# Fitting a minibinder to a staphylococcal NEAT domain protein

How can one small protein complement a surface that mixes aromatic rings, aliphatic patches and charges of both signs? Nonpolar groups favor burial, while charged groups need water or a partner. This is the problem that a NEAT domain-containing protein from Staphylococcus aureus poses for a three-helix, 93-residue binder.

Target sequence: PVAKAEVKSYPSVDQSVQKAIKNPEVQDKAHNDSNSRPIDFEMKKEDGKQQFYHYASTVKPARVIFNNNKSEVELGLQTASTWMKFEIYECDKKLPVKLVSYDTAKDYAYIRFPVSNGTKEVKIVSSIELSGKERKYDNTIMKFAQPITNKASDFKNDEDYKTEKLLAPYNKAKTLERQIYELKKIQDKLPEKL

Starting binder: SIEELIEDFEEVLELAEEISKESPKPNPPVIRLIENLSDLMELLDERLEEYKKSGVSKEKIEKLTKKRDELKKQMKELIQKEINKLKKIKEKQ

Predicted starting complex, target first:
Amino acid sequence: PVAKAEVKSYPSVDQSVQKAIKNPEVQDKAHNDSNSRPIDFEMKKEDGKQQFYHYASTVKPARVIFNNNKSEVELGLQTASTWMKFEIYECDKKLPVKLVSYDTAKDYAYIRFPVSNGTKEVKIVSSIELSGKERKYDNTIMKFAQPITNKASDFKNDEDYKTEKLLAPYNKAKTLERQIYELKKIQDKLPEKL
Amino acid sequence: SIEELIEDFEEVLELAEEISKESPKPNPPVIRLIENLSDLMELLDERLEEYKKSGVSKEKIEKLTKKRDELKKQMKELIQKEINKLKKIKEKQ
């Protein structure tokens, strides 16, 4: 007997993330896949400087999804309703980008895109709209902390990743008081009178 | 160049302020942009010190210092707004 795998239908975000998040089929949908591993990344400009907005506005870590010798990357886009355009290229080839979940409470859009075995980076061409003004970002580089391979064993599992980063206790244990303290510490580096 | 750092700082600051204005709650991207502003300010301070040592005119140094101080003030105001949002949430718990 042939078991029929359930095929998930995801809207494309090639036109607009803002448009895709209005599809009720993706709203508040579970998006984590048990056959996945965490992957850290950086966001860089073409000249190697940090791309501050793209790094600040994405969920950490991303995830690699493994499927029969193929890999996809899942990335959470924060402030999702502001993204007008979000295109991803691998070596000048435009990748199909799918929206798999929109968290309505947080305004986070989780997207997936396939990558070639061994890919170390992808290029992002995007734009956002804030207060009626569009900002375009033509040359953002998403650099993975390691090559994206098709083998889950090349990546840390969630327990090892959490232990190394202390991510879950660190993030979950961050009280409002700790967040205030950290912001105050940054503020105190800025002298009142200069 | 120091002008490029100032431009980067102003872009990040404007983005953070626009996002912050639209949200009455603390916003993780805004908080991360504040961390980026802190890093950019450190670079700006370093570059200004390099300019002082390299013999750039006193007039230019004073102008750049004044601009840097304006940016620090704006950054402090943004941080205070986010702190206030966090305090309001804490008070309601």

All structures and binding effects described here are predicted by computation, and none has been measured. Each step mutates the parent sequence, meaning the best design so far. Target residues are marked as such, and all others belong to the binder.

## Step 1

What happens when Glu14→Lys, Leu15→Met and Arg32→Lys are combined?

Result: The trio is expected to hurt greatly, and the parent sequence stays. Originally, Glu14 forms salt bridges with target Lys133 and Arg135, Leu15 rests against target Tyr53 and Arg135, and Arg32 hydrogen-bonds to target Gln78 and the backbone of target Ala56 and Thr58. The mutant cannot be placed reliably on the target, and no single mutation can be blamed.

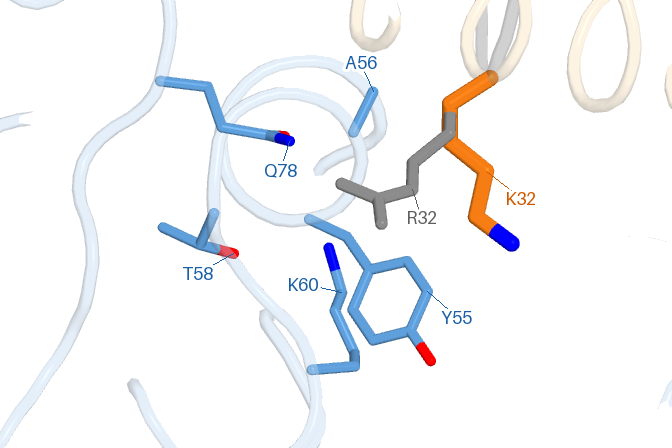
Arg32→Lys, with the old side chain gray, the new one orange, and target residues including Ala56, Thr58 and Gln78 blue. Here and below, any dashes link polar atoms that lie close in one sampled model; the description keeps to bonds found in a majority of the models.

## Step 2

How does Leu15→Asn fare alone?

Result: It is predicted to be very harmful and is dropped. Leucine on helix 1 offers a nonpolar surface to target Tyr53 and Arg135, whereas asparagine yields no dependable complex. The shorter, polar amide probably cannot cover this patch.

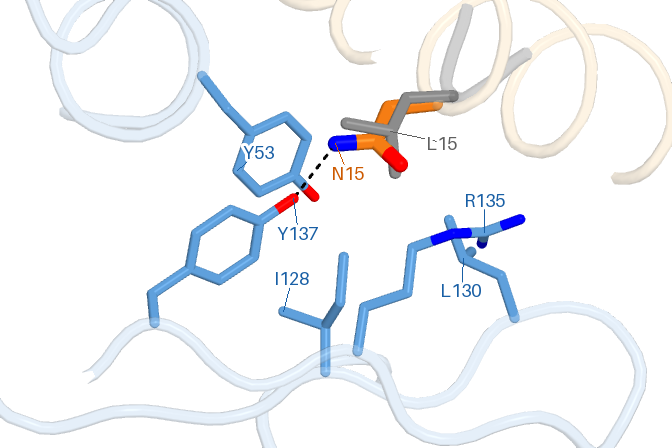
Leu15→Asn beside target Tyr53, Leu130 and Arg135.

## Step 3

What do Glu22→Gln, Lys25→Arg and Asn27→Gly do around the first loop?

Result: Together they are expected to help, and all three enter the parent sequence. Glu22 only grazes target Leu130 and Ser131, while neutral Gln22 lies against that leucine and hydrogen-bonds to the serine's backbone. An amide can donate a hydrogen bond where a carboxylate cannot, which may contribute. Arg25 and Gly27 make no lasting target contact here but could influence the loop's shape.

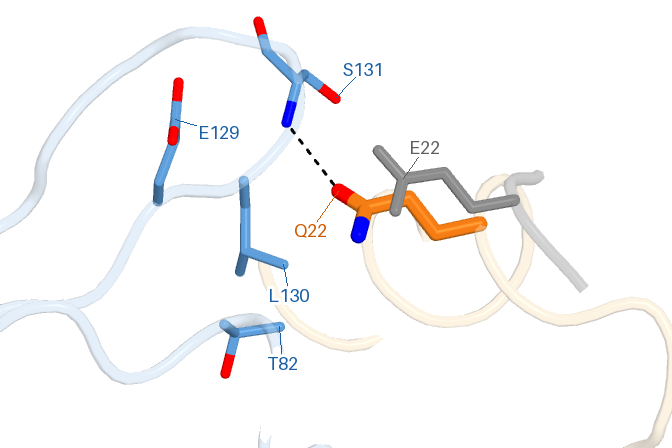
Glu22→Gln beside target Leu130 and Ser131.

## Step 4

What follows from Asp8→Trp with Glu35→Met?

Result: The pair is predicted to be severely harmful and is discarded. Asp8 pairs with target Lys45 and Lys49 and touches target Phe52, while Glu35 hardly reaches target Ile186. No credible bound arrangement emerges for the mutant. Replacing an acid between two lysines with a bulky ring is a plausible cause, though it is not tested alone.

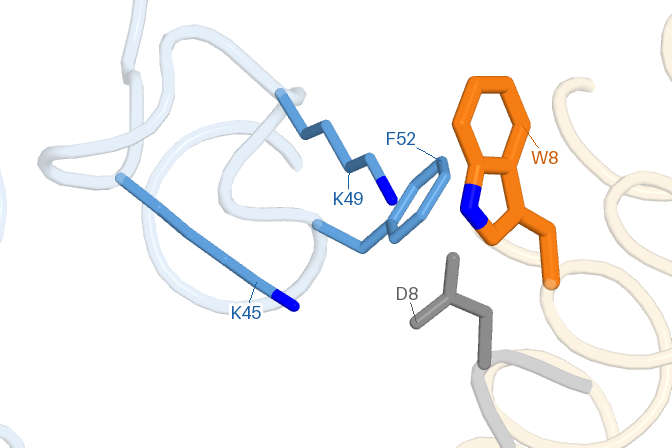
Asp8→Trp near target Lys45, Lys49 and Phe52.

## Step 5

How does the design respond to Ser38→Leu and Lys76→Asn?

Result: These mutations are expected to hurt, so neither is kept. Ser38 touches target Ile186, and Lys76 lies along target Leu190 while hydrogen-bonding to the backbone of target Pro191. Neither replacement holds a steady contact, and Asp8 and Glu18 each lose a salt bridge. Asparagine may lack the reach of lysine.

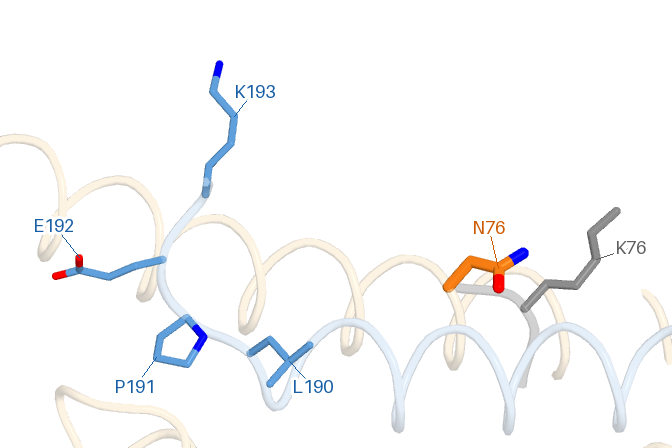
Lys76→Asn near target Leu190, Pro191 and Glu192.

## Step 6

What is the effect of Lys87→Thr and Ile89→Leu on helix 3?

Result: The combination is predicted to be helpful and is carried forward. Lys87 sits near the like charge of target Lys184, whereas uncharged Thr87 just brushes target Ile180. Residue 89 meets target Leu176 before and after. Relief of repulsion is a reasonable explanation, although the two contributions are not separated.

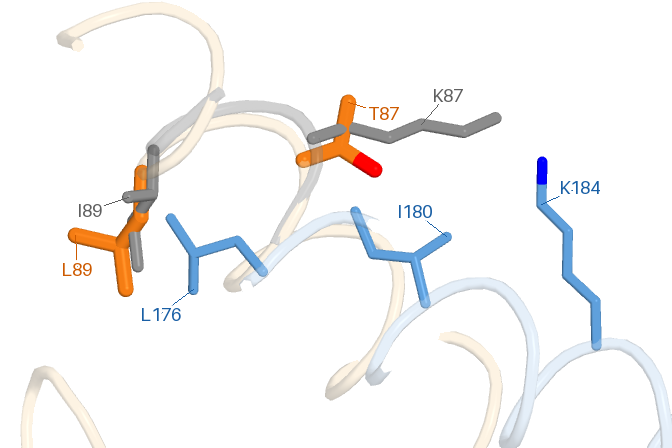
Lys87→Thr and Ile89→Leu with target Leu176, Ile180 and Lys184.

## Step 7

What comes of Ile19→Leu with Lys72→Arg?

Result: The pair is expected to help and joins the parent sequence. Ile19 contacts target Tyr53 and Leu130, while the differently branched Leu19 meets target Thr79. Arg72 settles against target Pro191, which lysine only skims. A better fit at either site could account for the gain.

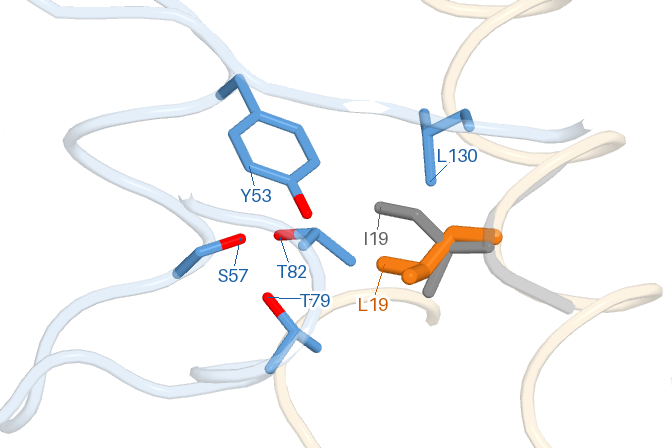
Ile19→Leu among target Tyr53, Thr79 and Leu130.

## Step 8

What does Pro29→Arg do near the start of helix 2?

Result: It is predicted to be highly harmful, and proline stays. Pro29 nestles against target Ser57, Gln78 and Thr79, but the arginine variant has no trustworthy placement. A long, charged chain probably suits this spot less well than a compact ring that also restrains the backbone.

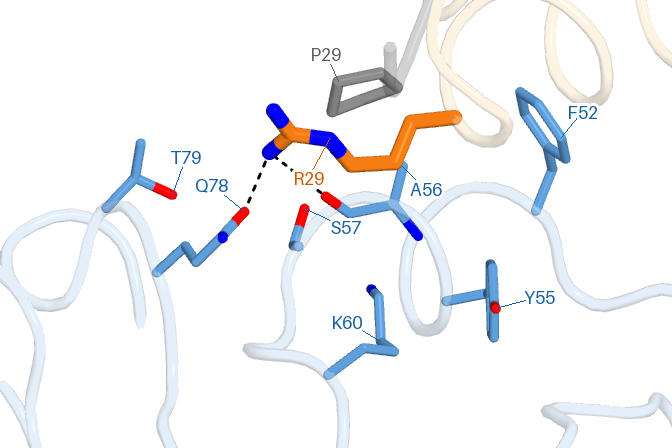
Pro29→Arg near target Ser57, Lys60, Gln78 and Thr79.

## Step 9

How do Leu19→Ile and Leu40→Lys fare together?

Result: They are expected to hurt badly and are set aside. Residue 19 trades target Thr79 for its earlier partners, target Tyr53 and Leu130. Leu40 leans on target Phe52, which Lys40 scarcely reaches, and both Asp8 and Leu15 lose contact with the target's aromatic rings. Uncovering nonpolar surface is a likely cost, though the reversal at 19 may share the blame.

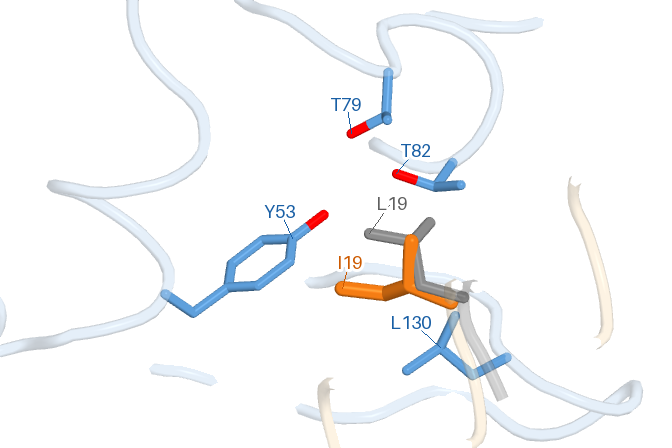
Leu19→Ile among target Tyr53, Thr79 and Leu130.

## Step 10

What happens with Asp8→Glu and Leu15→Glu?

Result: This pair is predicted to be very harmful, leaving the parent sequence unchanged. No reliable complex is obtained. Residue 8 retains the charge that pairs with target Lys45 and Lys49, but residue 15 gives up its nonpolar side chain beside target Tyr53 and Arg135. Together with step 2, this suggests that position 15 needs hydrophobic packing, even with a positive charge nearby.

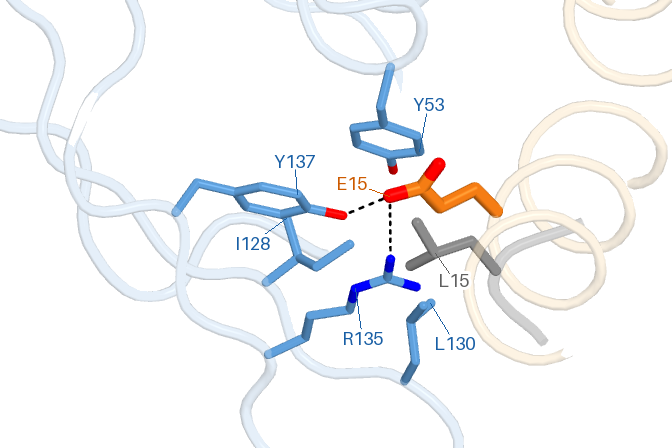
Leu15→Glu beside target Tyr53, Leu130 and Arg135.

## Step 11

How does the design respond to Leu86→Met?

Result: The mutation is predicted to be harmless but brings no clear gain, so leucine remains. Leu86 contacts target Gln179 and Ile180. Methionine also reaches target Leu176 and Leu183, while Gln93 loses its contact with target Leu176. Touching more residues need not improve a design.

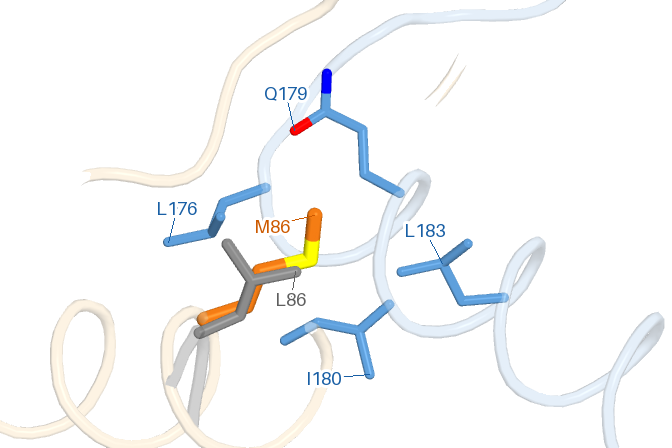
Leu86→Met facing target Leu176, Gln179, Ile180 and Leu183.

## Step 12

What does Pro26→Asn do in the first loop?

Result: It is expected to help and is adopted. Pro26 lightly touches target Gln179, whereas Asn26 sits against target Thr79. Leu19 now also reaches target Tyr53 and Leu130, and Arg25 meets target Asp107. Some contacts go, including the Gln22 hydrogen bond and a salt bridge from Glu42 to target Lys189. A more flexible loop may let its neighbors settle better.

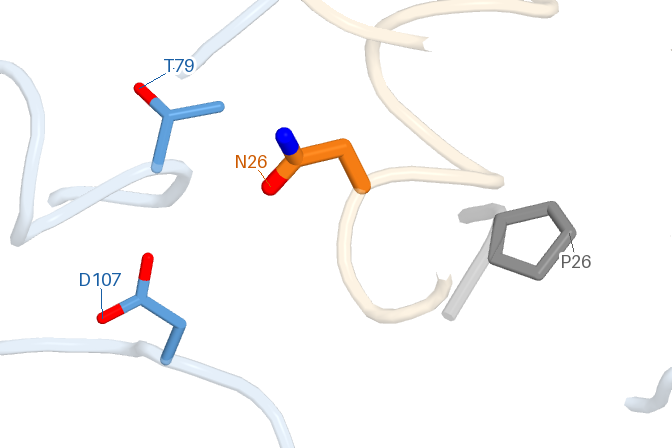
Pro26→Asn near target Thr79 and Asp107, with the old binder laid onto the new pose.

## Step 13

What is the effect of Arg72→Leu?

Result: Leucine is predicted to be helpful and enters the parent sequence. Both side chains contact target Pro191, but a nonpolar one plausibly suits that ring better. Nearby, Met41 gains contact with target Pro191 and Thr65 with target Leu194, while Arg68 replaces Lys76 in hydrogen-bonding to the backbone of target Glu192.

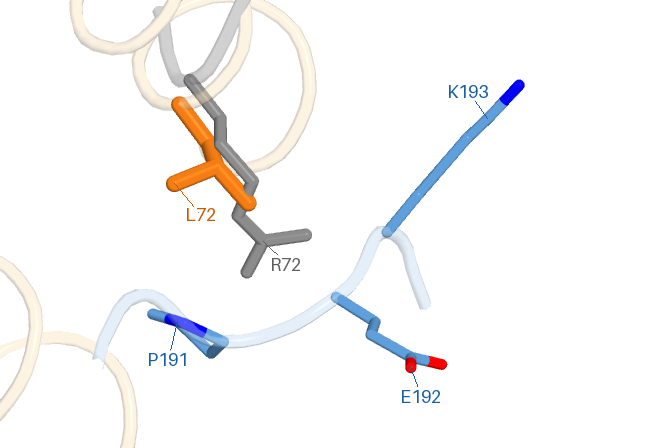
Arg72→Leu beside target Pro191, Glu192 and Lys193.

## Step 14

How does Pro29→Phe fare?

Result: It is expected to hurt greatly and is rejected. Phenylalanine keeps proline's contacts with target Ser57, Gln78 and Thr79 and adds target Tyr53 and Ala56. However, Leu19 loses target Tyr53 and Thr79. The larger ring may displace its neighbor, or the helix may miss proline's rigidity.

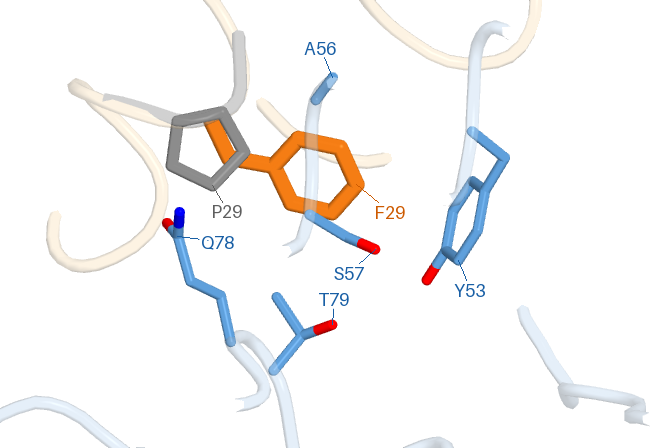
Pro29→Phe among target Tyr53, Ala56, Ser57, Gln78 and Thr79.

## Step 15

What does Glu14→Lys do by itself?

Result: The charge reversal is predicted to be roughly neutral and is not retained. A salt bridge to target Arg135 gives way to a positive charge near target Lys133 and Arg135, so the contacts do not explain the tolerance. Although the parent sequence has since changed, this points toward Leu15→Met or Arg32→Lys as the trouble in step 1.

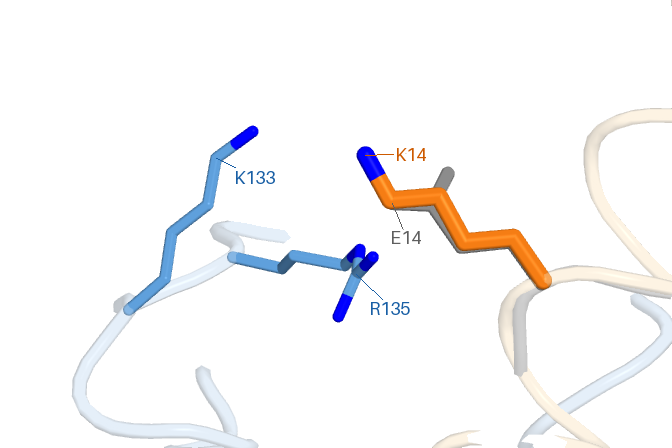
Glu14→Lys near target Lys133 and Arg135.

## Step 16

What follows from Val12→Trp with Lys76→Pro?

Result: Together they are predicted to be strongly harmful, and both are dropped. Trp12 keeps valine's contact with target Phe52 and adds target Tyr53, while Asp8 loses touch with the former. Pro76 still meets target Leu190 but lacks lysine's hydrogen bond to the backbone of target Pro191. Proline may distort helix 3, and tryptophan may crowd the aromatic patch.

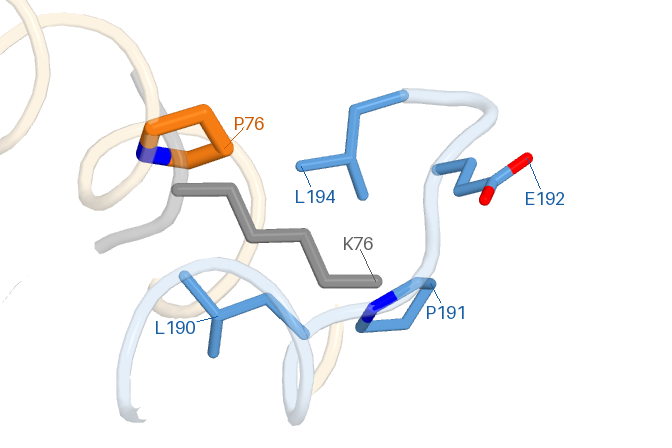
Lys76→Pro near target Leu190, Pro191 and Glu192.

## Step 17

What happens when Ile31→His, Ile34→Val and Leu86→Phe are combined?

Result: The set is expected to hurt, so the parent sequence stands. Ile31 lies against target Gln179 and Leu183, whereas histidine meets target Glu182. Val34 keeps the contact with target Ile186, and Phe86 adds target Leu176 and Leu183, as methionine does in step 11. Reduced nonpolar packing from helix 2 is one possible cause.

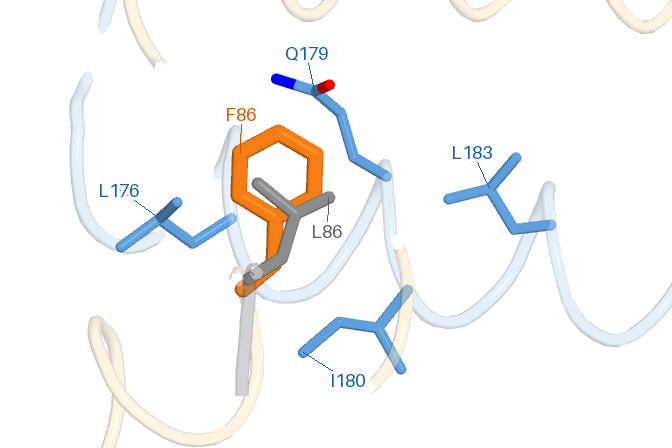
Leu86→Phe facing target Leu176, Gln179, Ile180 and Leu183.

## Step 18

How do Val12→Ile, Pro29→Glu and Glu35→Leu fare?

Result: They are predicted to be very harmful, and none is kept. Ile12 still touches target Phe52, Glu29 retains proline's partners and adds a hydrogen bond to target Gln78, and Leu35 swaps repulsion from target Glu182 for contact with target Ile186. These contacts do not explain the decline, but steps 8 and 14 make the loss of proline the main suspect.

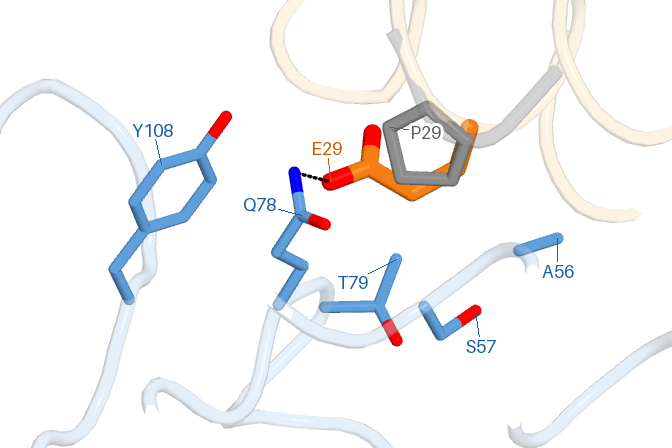
Pro29→Glu near target Ser57, Gln78 and Thr79.

## The resulting design

The best design is the one from step 13, predicted to be far better than the start. It carries Ile19→Leu, Glu22→Gln, Lys25→Arg, Pro26→Asn, Asn27→Gly, Lys72→Leu, Lys87→Thr and Ile89→Leu.

Final binder: SIEELIEDFEEVLELAEELSKQSPRNGPPVIRLIENLSDLMELLDERLEEYKKSGVSKEKIEKLTKKRDELLKQMKELIQKEINKLTKLKEKQ

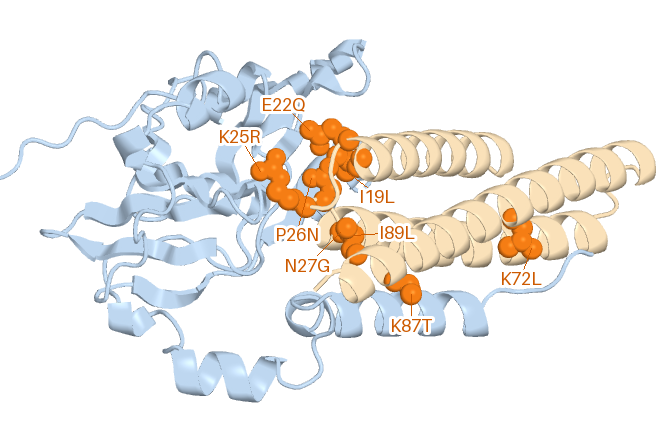
The final complex, with the target pale blue, the binder pale orange and side chains that differ from the start as orange spheres.

## What this target wants

The predictions favor nonpolar cover for target Phe52 and Tyr53, supplied by Val12, Leu15, Leu19, Leu33 and Leu40, with compact Pro29 alongside. A second nonpolar surface, including Ile31, Ile34, Leu72, Met75, Ile79, Ile83 and Leu86, follows the target's helix and loop from Gln179 to Pro191. Single mutations give the clearest support to leucine at 15 and 72, proline at 29, and asparagine over proline at 26.

Around these patches, the favored model pairs Asp8 with target Lys49, Glu18 with target Arg135 and Arg25 with target Asp107, while the long side chains of Arg32 and Lys76 hydrogen-bond to the target's backbone. None of these is tested alone, and the salt bridge from Glu14 appears dispensable.

The predictions argue against a polar residue at 15 and against replacing Pro29. Less certainly, because the mutations come in groups, they disfavor tryptophan at 8 or 12, lysine at 40 or 87, and asparagine or proline at 76. Larger side chains that simply touch more of the target bring no predicted benefit at 29 or 86.